Designing a nanobody against a YafQ family toxin

The target is a bacterial YafQ family addiction module toxin: MLKPVNTKQFEKDFKLSVKRGKNTSKLKRVIVMLVNEEVLAPRYNDHKLSGIFKLRRECHIEPDWLLIYKIEEEVIIFERTGSHSDLFK

The starting nanobody, numbered sequentially rather than by an antibody scheme: QVQLVESGGGVVQPGRSLRLSCAASGFTYEDQALGWYRQAPGKQRELVAYINVFFEIIRYADSVKGRFTISRDNSKNTMYLQMNSLKPEDTAVYYCARFDPGGEAPSYWGQGTQVTVSS

The predicted pose of the binder on its target:
């Protein structure tokens, strides 16, 4: 079981998702699975990122609702969440 | 300035209970990742209990599951560790700790409180 930590930017992203009416229970379910080191089902499309997000992973809460995170030893760092356009402008 | 102050340690017999407190200043517990660690003489500091307050996710070390409970009181800006069914192996200095946002390890530590469990 990893130790979940969030960034300040993740907290802002989360608040924006709530303001836009997203179902935060979906996000929390994925976070709990990742914290428990469970293998995500294929529909989440969990994969490594490159470029500015090197060493990070991305998964899809919904087709256009992304979660970007990084695992360092026993810590999982939640860095970003939101739509492709918001995260990759 | 961020400060963490532990209290509630003492000497107790095996099987008894203690409640540790960690009072915070310079930040609130509401959106933080926090933990209790312990260090026995001659051993490395180890995680006992962890909470990410933002997600309401709690982790315990296997050695304390079912016996220890982490909790918090935002009105008092205080985190607690309820320690039941104490064993001699629980003897250690207990520290509360805080992760910075995005941090890979605790950035702030309390000064520690001694817990001694002996006959």

Every structure and outcome here is a computed prediction, and none has been checked by experiment.

1. We begin by changing the binder's asparagine 52 to tyrosine. In CDR2, Asn52 rests against target Pro4 and hydrogen-bonds to its backbone and to target Asn6. Could this edit cost the binder some of its grip? Yes, the predicted grip loosens greatly, and the starting design remains the incumbent, our best so far. The variant cannot be placed reliably on the target. A bulky ring probably fits poorly where a small amide reaches the target's backbone.

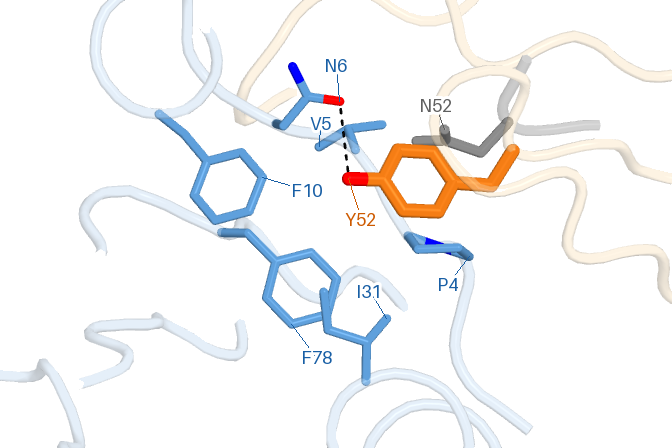
Asparagine 52 to tyrosine near target Pro4, Asn6 and Phe78, with the old side chain gray, the new one orange and target residues blue. Dashes in these pictures mark polar contacts in a single prediction; the text counts only contacts that most of the models share.

2. Now take phenylalanine 54 to leucine with proline 101 to arginine. Phe54, in CDR2, lies against target Asn6, Phe10, Glu11 and Phe14, while Pro101, in CDR3, meets target Thr7 and Lys8. Is this variant worse at binding than the incumbent? Yes, it is predicted to be far worse. No trustworthy bound arrangement emerges, and this pair alone cannot tell us which edit is responsible.

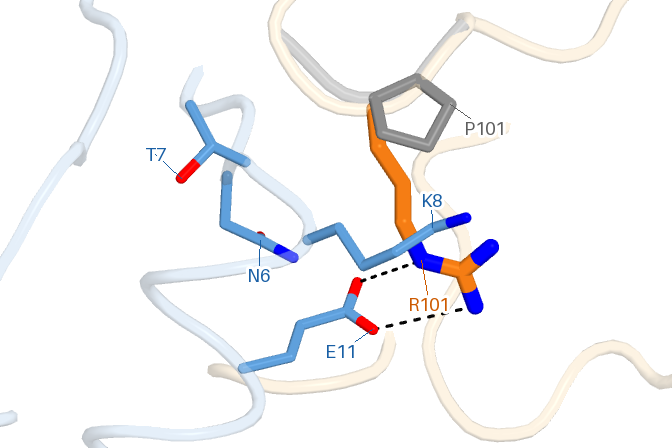
Proline 101 to arginine, beside target Asn6, Thr7, Lys8 and Glu11.

3. Consider phenylalanine 55 to tyrosine with isoleucine 58 to leucine, both in CDR2. Phe55 touches target Asn6, Phe10, Ile31 and Phe78, and its backbone hydrogen-bonds to target Lys28; Ile58 only grazes target Met1. Would you say this variant binds more tightly or more loosely than the incumbent? More loosely, by prediction. Tyr55 trades target Phe10 for Pro4 and hydrogen-bonds to Asn6, while Leu58 has no lasting contact. Binder Asn52 and Phe54 lose their links to Asn6, and framework Leu47 leaves target Lys3. The new hydroxyl may compete for Asn6, though its effect is not isolated.

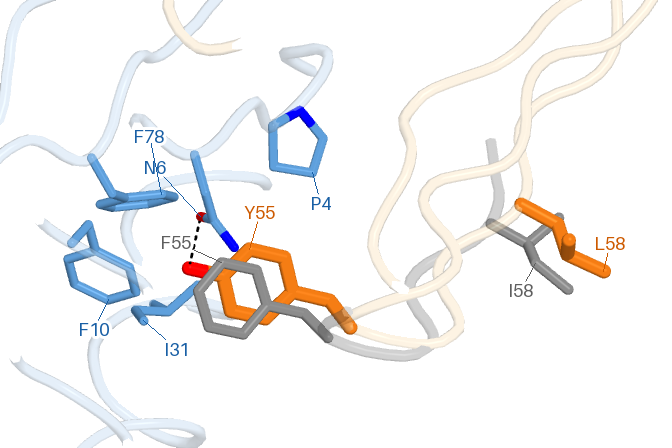
Phenylalanine 55 to tyrosine and isoleucine 58 to leucine, with target Pro4, Asn6, Phe10, Ile31 and Phe78.

4. Suppose we change alanine 33 to lysine and proline 101 to aspartate. Ala33, in CDR1, brushes target Pro4 and Val5, and Pro101 sits against target Thr7 and Lys8. Is this variant better, worse or the same as the incumbent? Far worse, in the prediction, with no dependable placement. A long lysine may crowd the interface, or the loop may miss proline's stiffness; we cannot separate the two.

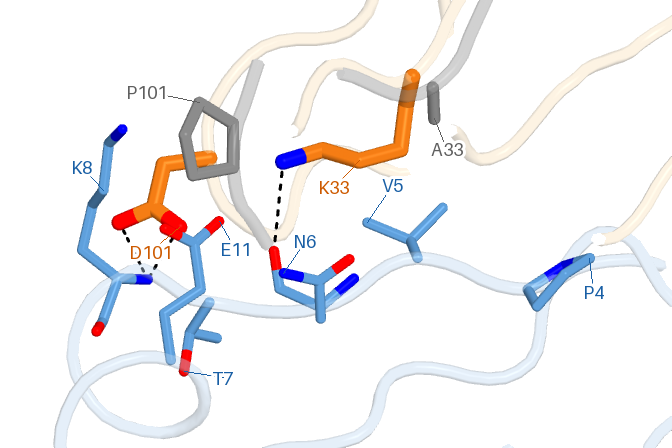
Alanine 33 to lysine and proline 101 to aspartate, with target Pro4, Val5, Thr7 and Lys8.

5. Take tyrosine 50 to leucine. In CDR2, Tyr50 leans on target Lys3 and Pro4 and hydrogen-bonds to the Pro4 backbone. Is binding gained or reduced? Predicted binding is reduced. Leu50 touches the same residues, but its side chain cannot make the hydrogen bond. That loss seems to outweigh a new salt bridge between binder Glu104 and target Lys70, and relief of the repulsion between binder Asp31 and target Glu11.

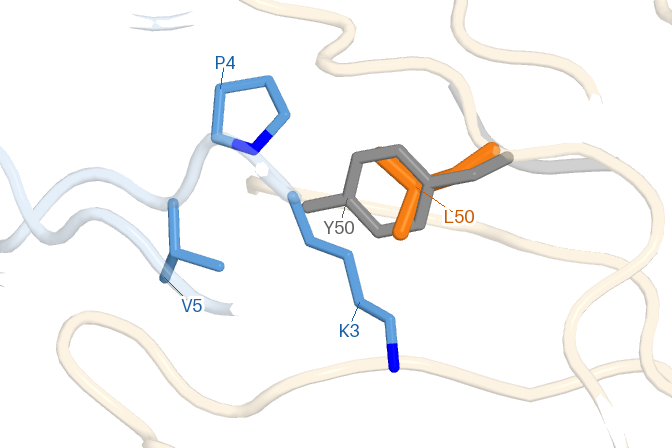
Tyrosine 50 to leucine, beside target Lys3, Pro4 and Val5.

6. Here is phenylalanine 54 to leucine alone, replacing the ring that meets target Asn6, Phe10, Glu11 and Phe14. Could this weaken the binder's hold? Yes, the modelled hold is far weaker, and the bound position is uncertain. In this design, the smaller leucine may cover the target's helix too poorly. Since this edit suffices for a large loss, variant 2 says little about arginine at binder position 101.

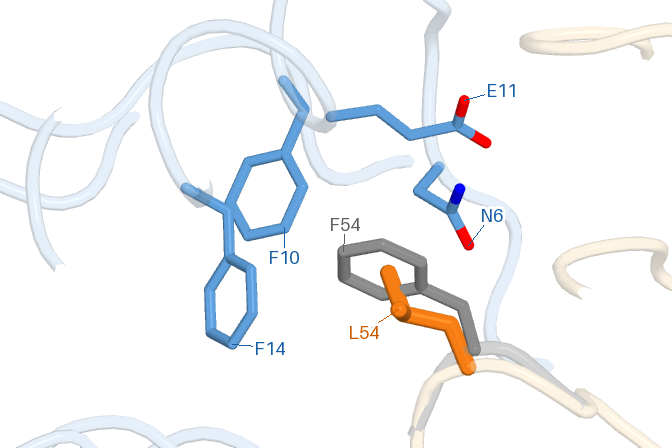
Phenylalanine 54 to leucine, facing target Asn6, Phe10, Glu11 and Phe14.

7. Turn to alanine 33 to leucine, where the binder's methyl group lightly touches target Pro4 and Val5. Is this variant a poorer binder than the incumbent? Yes, it is computed to be far poorer, and it finds no convincing seat on the target. Both larger residues tried here accompany large losses, so the light contact probably does not mean there is room to spare.

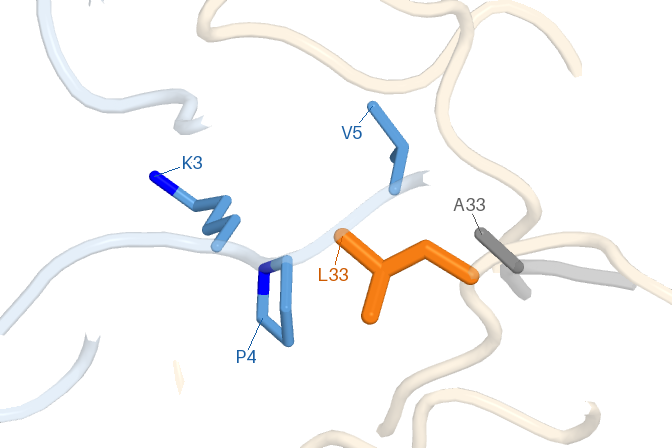
Alanine 33 to leucine, near target Lys3, Pro4 and Val5.

8. Now pair phenylalanine 55 to isoleucine with glycine 102 to threonine. Phe55 sits among target Asn6, Phe10, Ile31 and Phe78, and Gly102, in CDR3, makes a backbone-to-backbone hydrogen bond with Asn6. Would you expect tighter or looser binding? Much looser, says the prediction, which yields no reliable contacts. Both new side chains branch close to the backbone and might strain their loops, but neither can be singled out.

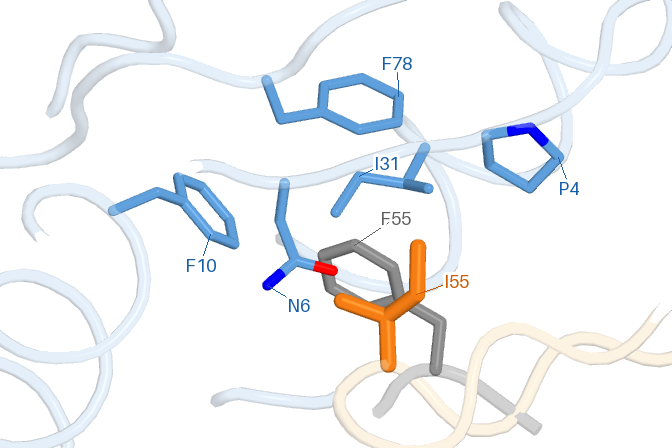
Phenylalanine 55 to isoleucine, among target Asn6, Phe10, Ile31 and Phe78.

9. Consider phenylalanine 55 to leucine with glutamate 104 to lysine. Phe55 has the neighbours we just saw, and Glu104, in CDR3, lies against the similarly charged target Glu72. Is this variant better, worse or the same? Better, by prediction, and it becomes the incumbent, carrying both edits forward. Lys104 forms a salt bridge with Glu72. Leu55 keeps target Phe10, Ile31 and Phe78 but gives up Asn6 and the backbone bond to Lys28, while binder Ile57 leaves target Val35. Turning repulsion into attraction is a plausible reason, although neither edit is tested alone.

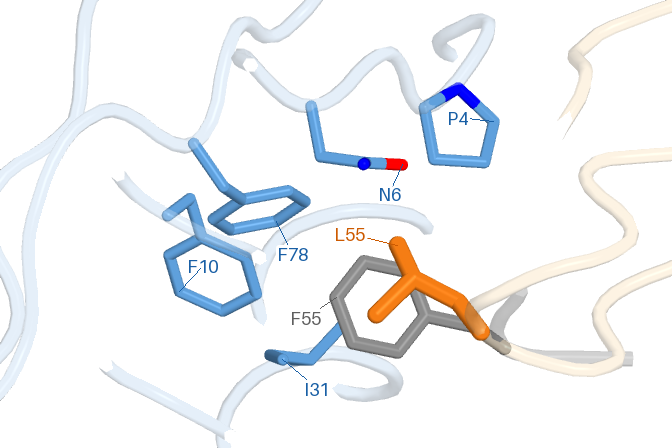
Phenylalanine 55 to leucine, among target Asn6, Phe10, Ile31 and Phe78.

10. Take asparagine 52 to proline with glycine 103 to proline. Asn52 hydrogen-bonds to the target's Pro4 backbone and Asn6, while Gly103, in CDR3, skims target Val5 and Val75. Is binding gained or reduced? It is predicted to fall sharply, and the complex is too uncertain to read. Proline lacks asparagine's side-chain amide and restricts the backbone, so lost hydrogen bonds or distortion of either loop could be responsible.

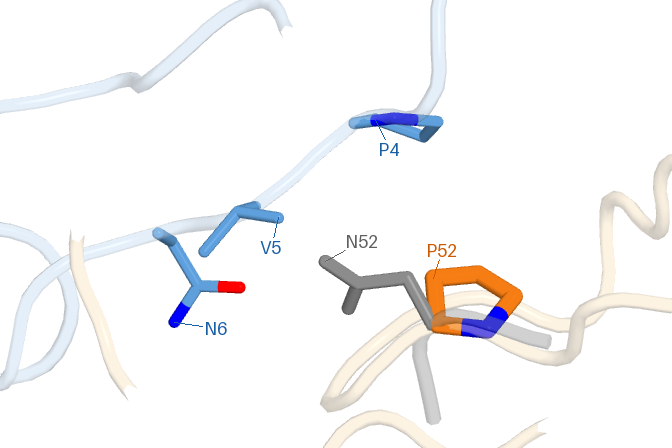
Asparagine 52 to proline, laid onto the earlier design's pose, with target Pro4, Val5 and Asn6.

11. Suppose we change asparagine 52 to arginine and aspartate 100 to glutamate. Asn52 links target Pro4 and Asn6, and Asp100, in CDR3, only just reaches target Val5. Could these edits cost some grip? Yes, the computed grip loosens greatly, with no credible placement. Arginine can donate hydrogen bonds but is probably too long for this spot, though Glu100 may contribute too.

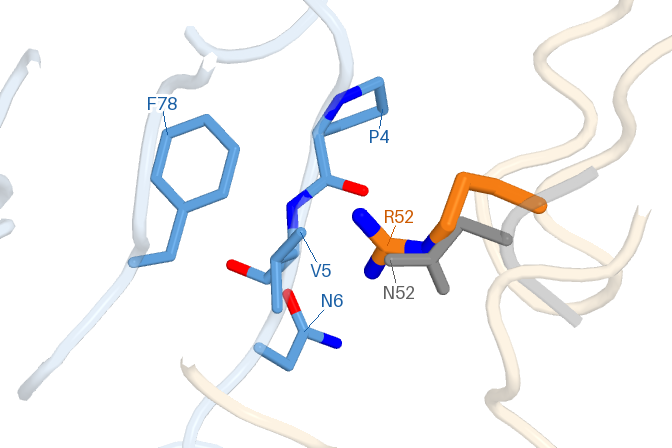
Asparagine 52 to arginine, near target Pro4, Val5, Asn6 and Phe78.

12. Now try asparagine 52 to phenylalanine with phenylalanine 99 to asparagine. Asn52 bonds to target Pro4 and Asn6, and Phe99, in CDR3, rests on target Lys3. Is this variant worse than the incumbent? Yes, it is expected to bind far worse, and its position on the target is unresolved. One edit removes a polar anchor and the other a broad packing surface; either might explain the loss.

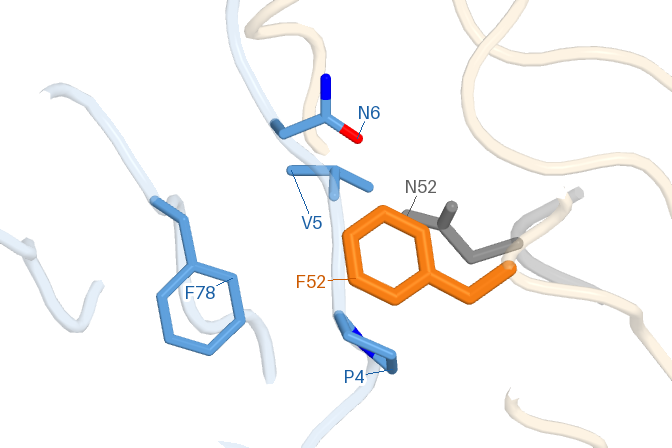
Asparagine 52 to phenylalanine, near target Pro4, Val5, Asn6 and Phe78.

13. We return to phenylalanine 54 to leucine, now in a binder with Leu55 and Lys104. The ring still touches target Asn6, Phe10, Glu11 and Phe14. Would you say this variant binds more tightly or more loosely? Neither; it is predicted to bind about as well, and the incumbent stays. Leu54 keeps all those neighbours except Asn6, and binder Leu55 now reaches Phe14. Compare variant 6: the cost of this edit apparently depends on the rest of the binder.

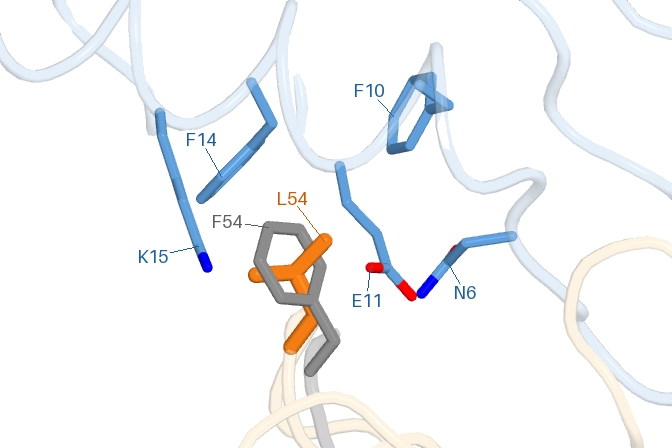
Phenylalanine 54 to leucine, beside target Phe10, Glu11, Phe14 and Lys15.

14. Combine aspartate 31 to threonine with phenylalanine 54 to leucine. Asp31, in CDR1, holds its negative charge near target Glu11, and Phe54 covers target Asn6, Phe10, Glu11 and Phe14. Is this variant better, worse or the same? About the same, as modelled, so neither edit is kept. Thr31 rests against Glu11, and Leu54 makes the contacts it made in variant 13. Removing this repulsion brings no evident gain, which suggests that it costs little.

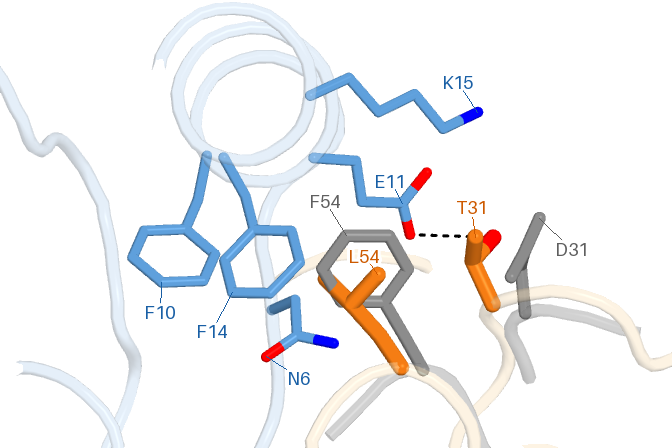
Aspartate 31 to threonine and phenylalanine 54 to leucine, with target Phe10, Glu11, Phe14 and Lys15.

15. Apply asparagine 52 to tyrosine to the present incumbent, where the amide still bonds to the target's Pro4 backbone and Asn6. Is binding gained or reduced? Greatly reduced, by prediction. Tyr52 touches target Pro4, Val5, Asn6 and Phe78 and hydrogen-bonds to Asn6, but the backbone bond is gone. Binder Phe54 leaves Asn6, binder Leu55 trades target Phe78 for Phe14, and binder Ile57 trades target Pro4 for Ile31. The ring seems to win its contacts by displacing its neighbours.

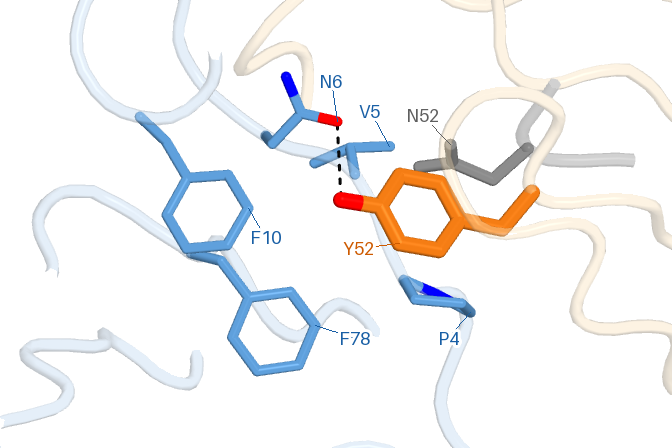
Asparagine 52 to tyrosine, among target Pro4, Val5, Asn6 and Phe78.

16. Consider tyrosine 50 to glutamate with leucine 55 to tyrosine. Tyr50 lies on target Lys3 and Pro4 and bonds to the Pro4 backbone; Leu55 meets target Phe10, Ile31 and Phe78. Could this pair loosen the grip? Yes, the predicted grip is far looser. Glu50 forms a salt bridge with Lys3 but loses tyrosine's contacts. Tyr55 again trades Phe10 for Pro4 and bonds to Asn6, as binder Asn52 loses its own bond there. Among other shifts, binder Arg59 brings its positive charge near Lys3. The salt bridge probably cannot repay the disrupted hydrogen bonding, though the edits' shares are unknown.

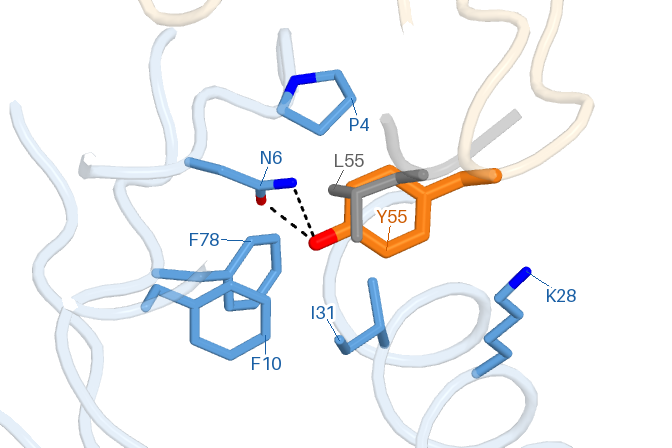
Leucine 55 to tyrosine, among target Pro4, Asn6, Phe10, Ile31 and Phe78.

17. Take proline 101 to arginine alone, where the CDR3 proline sits against target Thr7 and Lys8. Is this variant worse at binding than the incumbent? No, it is predicted to be better, and it becomes the incumbent. Arg101 lies along target Lys8 and Glu11 and forms a salt bridge with Glu11. That attraction likely outweighs the nearby positive charge of Lys8. Notice that in variant 2 this same edit travels with one that is damaging there by itself.

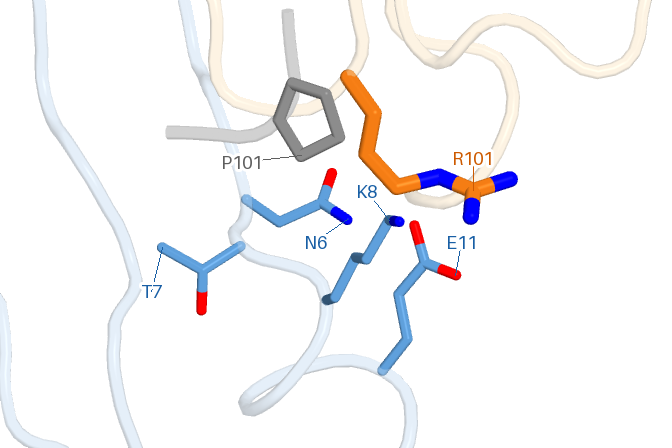
Proline 101 to arginine, beside target Asn6, Thr7, Lys8 and Glu11.

18. With binder Arg101 in place, take phenylalanine 54 to leucine. The ring again meets target Asn6, Phe10, Glu11 and Phe14. Would you expect tighter or looser binding than the incumbent's? Far looser, in the prediction, so Phe54 stays. Leu54 loses Asn6, and binder Arg59 loses its hydrogen bonds to the backbones of target Leu2 and Val35. Meanwhile binder Asp31 gains a salt bridge with target Lys15, and binder Asn52 and Leu55 pick up target Pro4 and Phe14, respectively. Leu54's own contacts match those in variant 13 and do not explain the difference; the Arg59 losses may contribute.

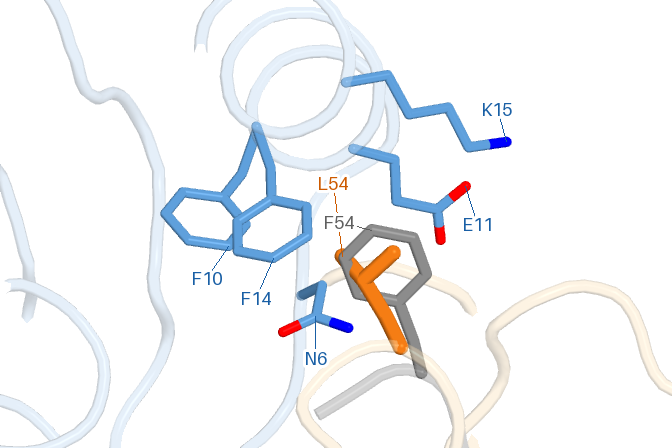
Phenylalanine 54 to leucine, with target Asn6, Phe10, Glu11, Phe14 and Lys15.

The best design overall is variant 17, which carries phenylalanine 55 to leucine, proline 101 to arginine and glutamate 104 to lysine. It is predicted to bind far better than the start: QVQLVESGGGVVQPGRSLRLSCAASGFTYEDQALGWYRQAPGKQRELVAYINVFLEIIRYADSVKGRFTISRDNSKNTMYLQMNSLKPEDTAVYYCARFDRGGKAPSYWGQGTQVTVSS

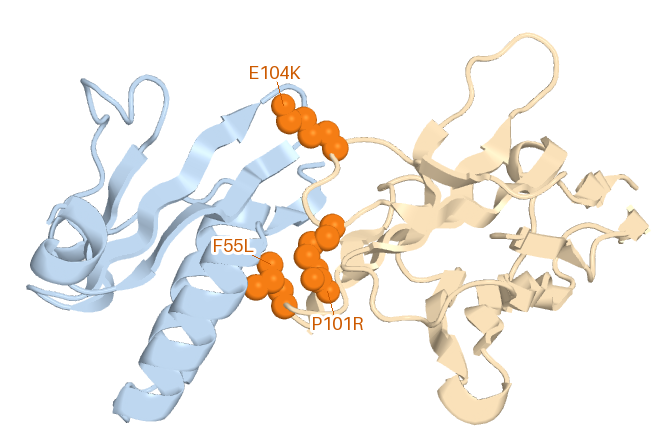
The whole final complex, with the target pale blue, the binder pale orange and the side chains that differ from the start as orange spheres.

So what does this target want from a binder? The predictions favor close hydrogen bonding along its N-terminal strand: binder Tyr50 and the small, polar Asn52 both hold the target's Pro4 backbone, while binder Asn52 and Gln32 engage target Asn6. Binder Leu47 and Phe99 rest on target Lys3, and binder Ile57 and Arg59 extend the interface to target Lys28, Met1, Leu2 and Val35.

They also favor hydrophobic side chains at binder positions 54 and 55. Phenylalanine is the dependable choice at 54, against target Phe10 and Phe14, since leucine matches it in some settings and falls far short in others. Leucine serves at 55, against target Phe10 and Phe78. In CDR3 they favor long, positive side chains facing the target's acids: Arg101 at Glu11 and Lys104 at Glu72, the latter supported only together with Leu55.

The predictions argue against enlarging binder Ala33, replacing Asn52 with a bulky residue, or giving up Tyr50's hydrogen bond. On the weaker evidence of paired edits, they also disfavor prolines at binder positions 52 and 103, and a tyrosine at 55 that may compete for target Asn6.